The target was a structural phage protein.

Target sequence: MWDSLRPVIRSLDPVRVENPIVPGTPDVNYNQGWIELKFAERWPPRGGPLRVDHFTRQQRTWLTRRRKAGGRAFLLLKVGAIEWLLFDGAVAAAMLGRVPRERLYEVCAARWTRLPRTEEICKCLLY

Starting minibinder sequence: QNEFDGYSIEDVVDDLDIAAQGAARMSPRTRLALLLFLDIVEPHVTDPGDLRRLAEARRLLSQ

Modelled complex:
């Protein structure tokens, strides 16, 4: 995910955060905010909530507290090979891993069936 | 039906409570998303303190 995302948002000076001291720190920092990255191999074939590995309580709390403080925080979800969903950090903290596909479509800030274009995702990340 | 399997209802209520405290800076779309989820969660909550937290969250998100 990071390797595909980095060139798309290059103008926002993105940095991959590795080995953070503060629990729940998102994977990506850019000039205006933070992005948590999550990947799921597929939607559940029988429906039900999408399970997302390693979306911890600390990560949920971090995203929500940043939004509460007025900062920009998002979660970018990739499902399978082609599907990308961008969520407000507070929405993702509350709902991701807890609701099915249809609900995630209803609440995402943006959705693509290919790598988002720079102008499409950057306008969301500056909101 | 099994939407909360693997999660504590208390954790879900905590997440909604914290999110709602930021409601004044949220878009209408974000507030509606959280209100929708609150409606899904509320029937599963039995603790009176948690019900009060959900009522306050709903008030904040409904502005």

All structures and binding outcomes here were predicted from modelled interfaces rather than measured.

The first candidate changed binder Arg25 to Tyr and Arg29 to Val, and the modelled interaction stayed about as strong. Tyr25, in the first helix, rested against target Lys68, Ala69 and Gly70, which arginine had only grazed. In the second helix, Val29 gave up a hydrogen bond to the target's Cys108 backbone. Gain and loss may have cancelled, and the starting design was retained.

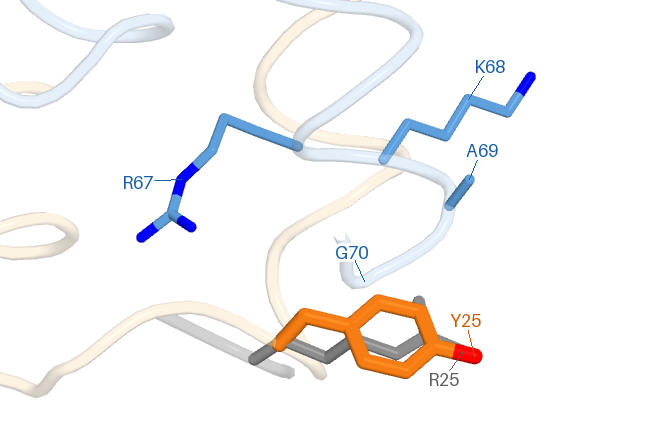
Binder Arg25 to Tyr near target Arg67 through Gly70, with the old side chain gray, the new one orange and target residues blue. Throughout, dashed lines are the polar contacts of just the one model drawn; only those that persist from model to model count as bonds in the text.

Mutating Asp11 to Glu and Ala33 to Lys made little difference in silico, and neither was kept. Glu11 met target Arg57 as aspartate had. Lys33 preserved alanine's contacts with target Val91 and Val107 and added hydrogen bonds to the backbone of Val107 and Cys108, without net benefit.

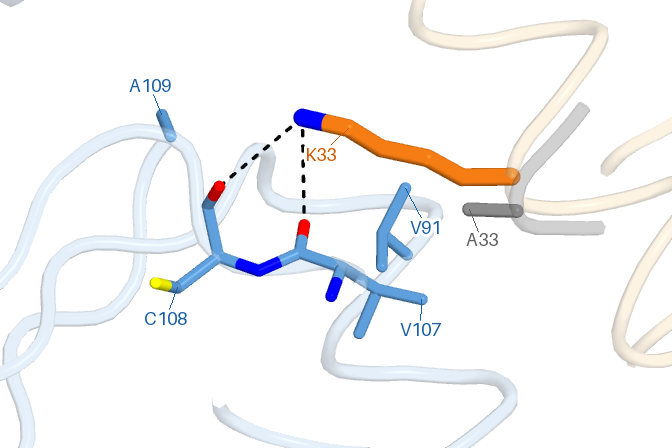
Binder Ala33 to Lys with target Val91, Val107, Cys108 and Ala109.

Changing Ile18 to Asp made the modelled interaction far stronger. Isoleucine, on the first helix, had lain against target Thr64, whereas aspartate formed a salt bridge with target Lys68. A carboxylate probably suited this basic helix better than a hydrocarbon did. Binder Arg25 and Met26 also gained contacts with target Gly70 and Ala90, respectively. The mutation was carried forward.

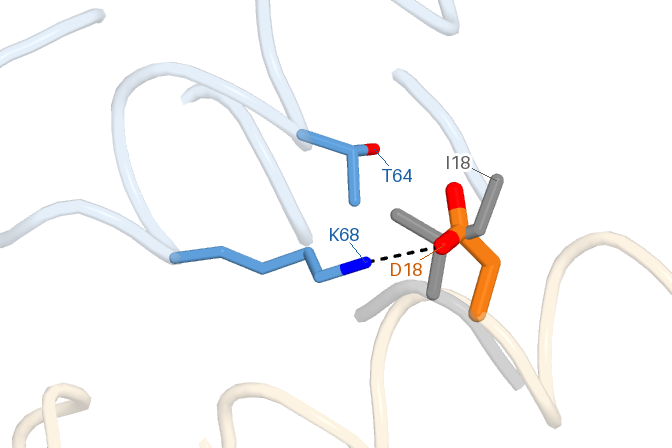
Binder Ile18 to Asp with target Thr64 and Lys68.

A candidate with Ala33 to Ile underperformed the best design so far by a wide margin in silico and was dropped. Isoleucine touched the same target valines as alanine, but elsewhere binder Asp18 lost its salt bridge, and packing against target Ala90 and Asp88 disappeared. Branching close to the backbone may have disturbed the fit, despite a new salt bridge from binder Asp14 to target Arg57.

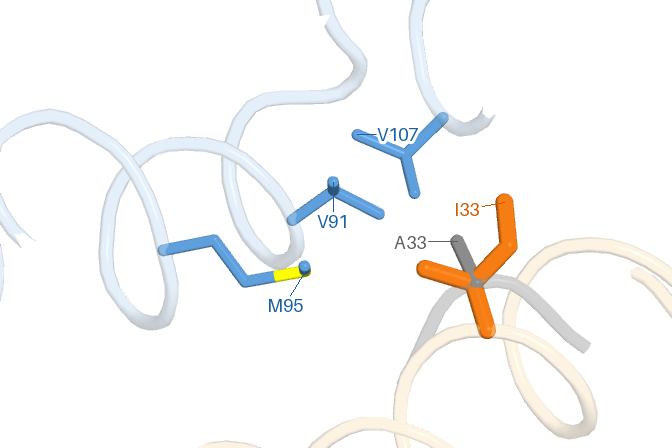
Binder Ala33 to Ile with target Val91, Met95 and Val107.

Met26 to Tyr, in the loop between the binder's first two helices, was predicted to stabilize the complex. Tyrosine kept methionine's contact with target Ala90 and also lay against target Arg67, plausibly because a flat ring pairs well with arginine's long side chain. Although binder Arg25 lost contact with target Ala69, this became the best design so far.

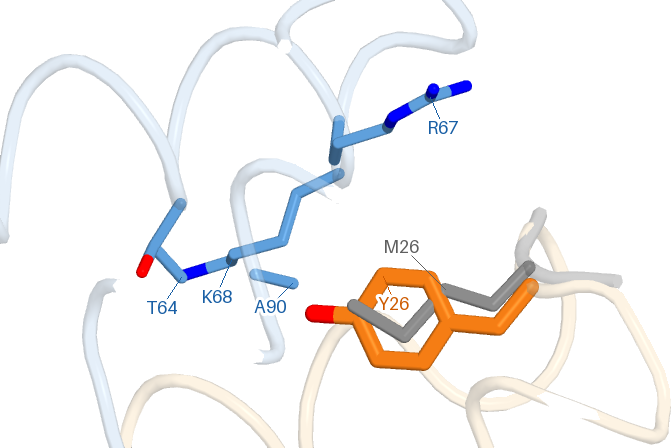
Binder Met26 to Tyr with target Thr64, Arg67, Lys68 and Ala90.

With Gln1 to Asp, predicted binding was essentially unchanged. Neither residue at this end of the binder engaged the target consistently, so the added charge had no evident partner. Gln1 stayed.

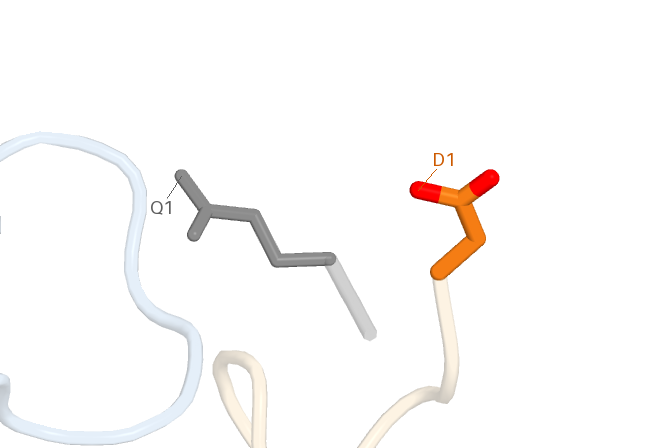
Binder Gln1 to Asp, with the old binder overlaid on the new pose and no target residue close enough to show.

The pairing of Asp11 to His and Arg29 to His roughly matched the best design so far in silico and was set aside. His11 still touched target Arg57 but lacked aspartate's salt bridge. His29 traded a hydrogen bond to the target's Ala109 backbone for packing against Val107. Neither polar link appeared essential.

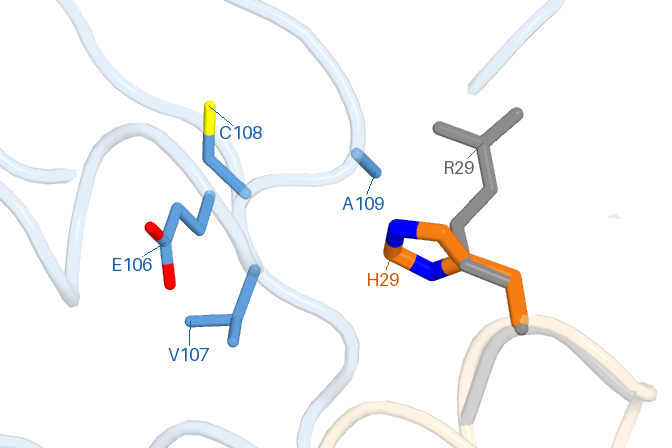
Binder Arg29 to His with target Glu106 through Ala109.

Tyr7 to His, in the loop before the first helix, had a neutral predicted effect and was not adopted. Tyrosine had hydrogen-bonded to target Arg60 and leaned on both it and Arg98. Histidine instead bonded to target Arg98 and touched Gly97, apparently an even exchange.

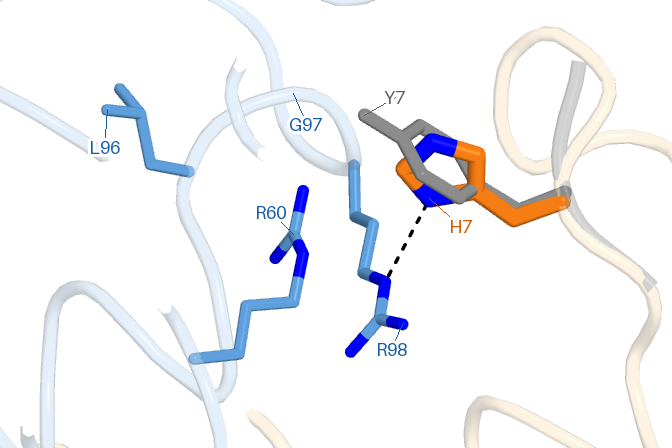
Binder Tyr7 to His with target Arg60, Gly97 and Arg98.

When Glu3 to Pro was combined with Thr30 to Val, the modelled interaction got stronger, and both were kept. Binder position 3 made only glancing contact before and after. Val30 lost threonine's hydrogen bond to target Asp88 but still sat against Asp88 and Val91, while binder Asp15 and Asp18 gained packing with target Arg98 and Thr64, respectively. Valine may have suited its nonpolar neighbour, or proline may have stiffened the loop, but neither was tested alone.

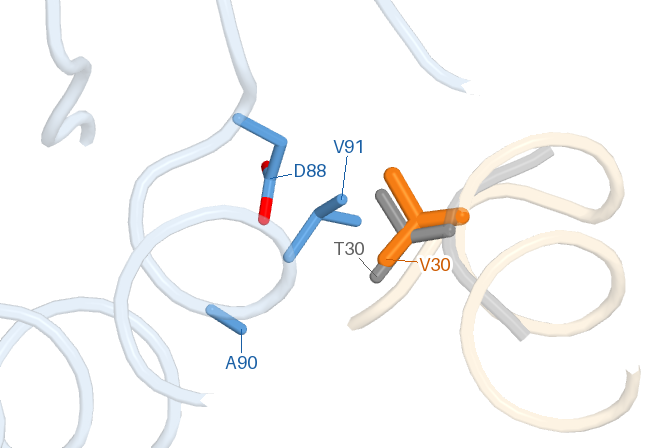
Binder Thr30 to Val with target Asp88, Ala90 and Val91.

Arg25 to Glu left the predicted stability about level and was not retained. Glutamate lost the hydrogen bond to the target's Lys68 backbone but still rested on Lys68 and Gly70, suggesting that charge mattered little here.

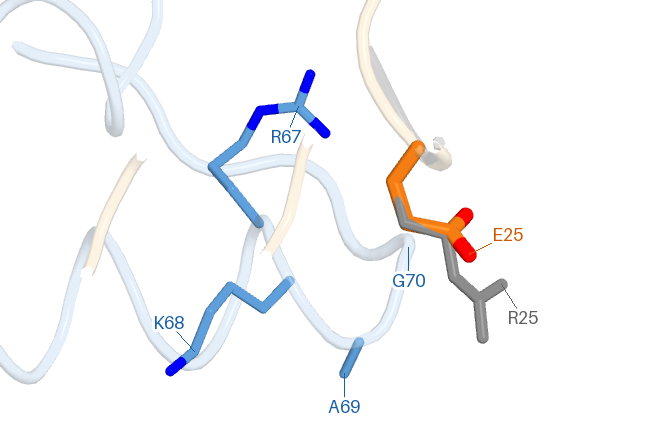
Binder Arg25 to Glu with target Arg67 through Gly70.

Together, Asp14 to Gly and Tyr26 to Leu were predicted to destabilize the complex, so both were discarded. Glycine removed a marginal contact with target Arg57, and leucine only brushed target Arg67 and Ala90, where tyrosine had packed. Either the missing ring or glycine's tendency to loosen a helix could have been responsible.

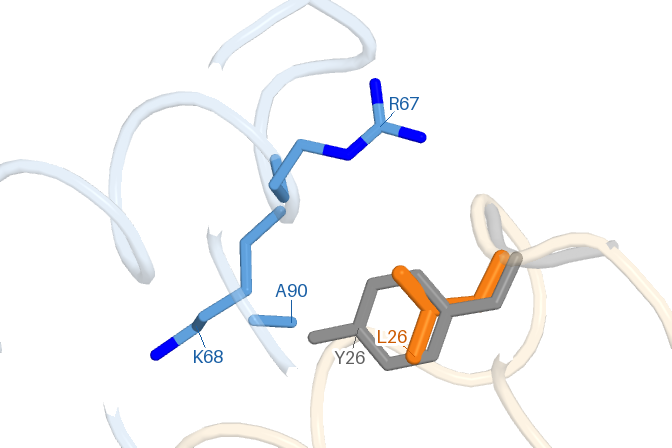
Binder Tyr26 to Leu with target Arg67, Lys68 and Ala90.

Val30 to Ile weakened the modelled interaction, and valine stayed. Both side chains touched target Asp88 and Val91, so the local contacts did not explain the decline. The extra carbon may have nudged the binder, since its Asp18 lost packing with target Thr64, and its Arg25 with target Lys68 and Gly70.

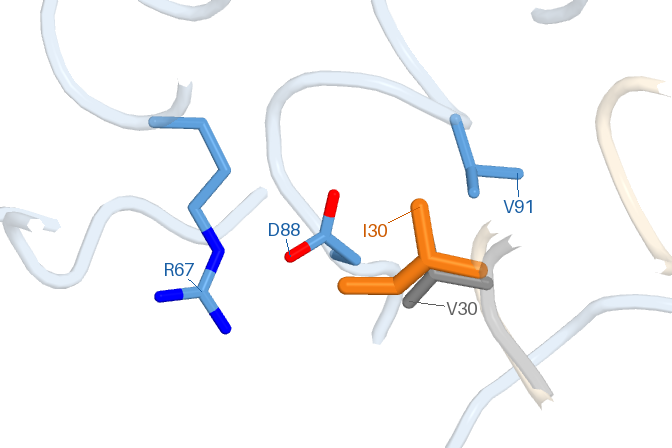
Binder Val30 to Ile with target Arg67, Asp88 and Val91.

The candidate carrying Leu51 to Arg performed much like the best design so far in silico. This third-helix position had no lasting contact with the target in either form, and leucine was retained.

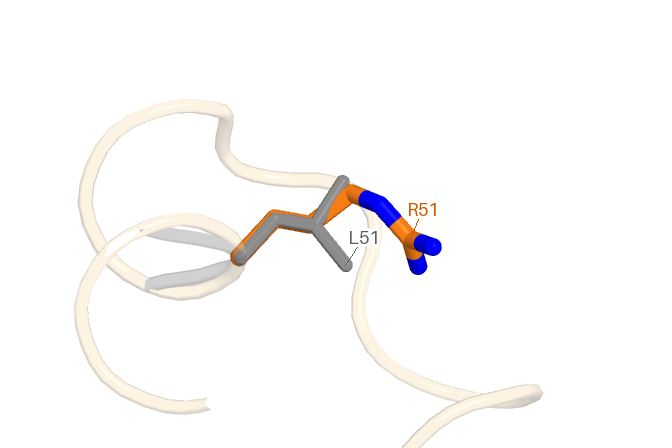
Binder Leu51 to Arg, with no target residue near enough to draw.

With Tyr26 to Thr, the modelled interaction got weaker. The short side chain lost tyrosine's contacts with target Arg67 and Ala90, and the salt bridge from binder Asp18 to target Lys68 also disappeared, although binder Gln21 picked up that lysine. This single mutation supported the idea that position 26 needed a large side chain, and tyrosine stayed.

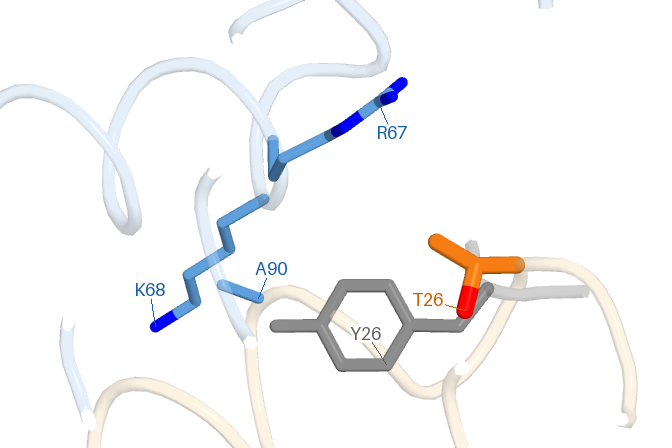
Binder Tyr26 to Thr with target Arg67, Lys68 and Ala90.

Tyr7 to Trp brought no appreciable change in predicted binding and was left out. Tryptophan still lay against target Arg60 and Arg98 and reached Arg57, but gave up the Arg60 hydrogen bond and the Gly97 contact. The larger ring seemed merely to redistribute the contacts.

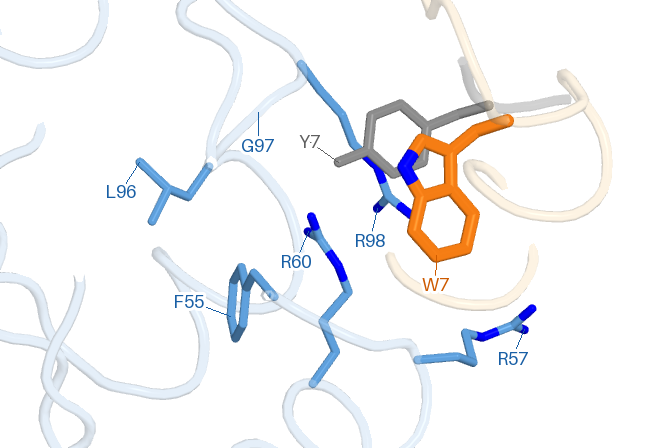
Binder Tyr7 to Trp with target Arg57, Arg60, Gly97 and Arg98.

Phe37 to Ala, in the second helix, was predicted to destabilize the complex severely and was rejected. Phenylalanine had spanned target Ala94, Met95, Arg98 and Val99, whereas alanine reached only Met95. The binder shifted, making some new contacts but parting its Tyr7 from target Arg60. The ring probably anchored the pose by covering this largely nonpolar patch.

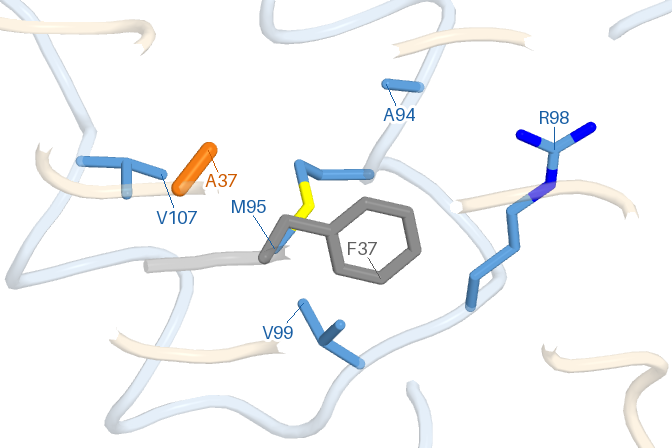
Binder Phe37 to Ala with target Ala94, Met95, Arg98 and Val99.

A candidate combining Tyr7 to Glu with Arg29 to Met came out about even in silico and was not carried forward. Glu7 replaced tyrosine's packing and hydrogen bond with a salt bridge to target Arg98, while Met29 lost the bond to the target's Cys108 backbone. The new charge pair may have offset those losses.

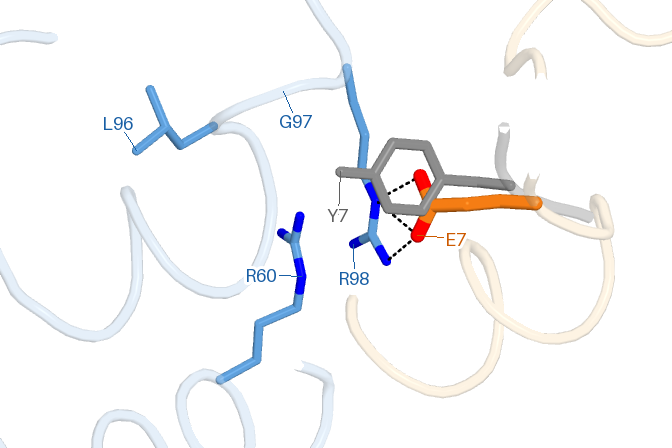
Binder Tyr7 to Glu with target Arg60, Gly97 and Arg98.

After Ala33 to Ser, the modelled interaction held steady, and alanine was kept. Serine sat against target Val91 and Val107 just as alanine had, presumably being small enough to preserve the fit.

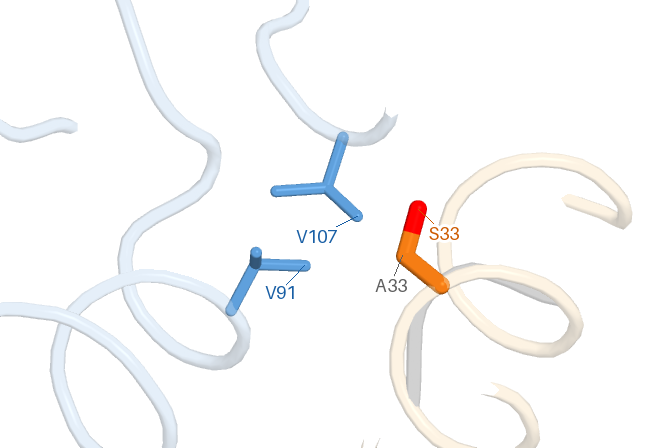
Binder Ala33 to Ser with target Val91 and Val107.

The best design overall carried Glu3 to Pro, Ile18 to Asp, Met26 to Tyr and Thr30 to Val, and it far outperformed the starting design in silico.

Final sequence: QNPFDGYSIEDVVDDLDDAAQGAARYSPRVRLALLLFLDIVEPHVTDPGDLRRLAEARRLLSQ

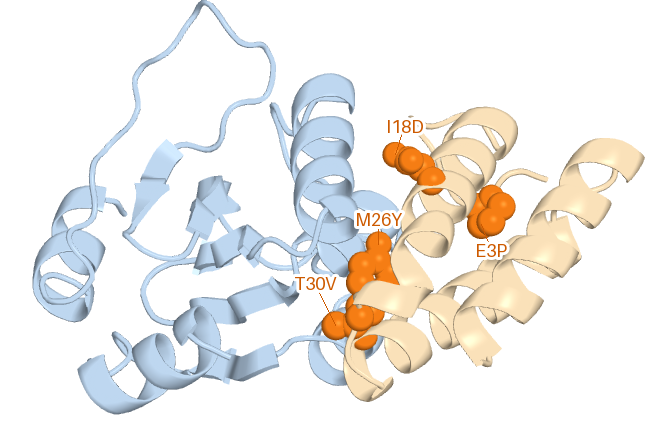
The whole final complex, with the target pale blue, the binder pale orange and side chains that differ from the start as orange spheres.

The predictions favored a binder that met the target's basic residues with acids and covered its nonpolar patch closely. On the binder's first helix, that meant aspartate rather than isoleucine at position 18, opposite target Lys68. Binder Asp15 similarly bridged target Arg57 and Arg98, though it was never varied. Aromatic rings were favored at binder position 37, over target Ala94, Met95, Arg98 and Val99, and at position 26, against target Arg67 and Ala90. Around target Val91, compact side chains served well: valine at binder position 30, tested only alongside Pro3, and alanine or serine at 33.

The predictions argued against replacing either ring with a small side chain, and against isoleucine at 30 or 33. Lysine was tolerated at 33 in a double mutant, so shape seemed to matter more there than length. Binder positions 7, 11, 25 and 29 touched the target but accepted varied chemistry with little predicted effect, while mutations at 1 and 51, away from the interface, offered no computed gain.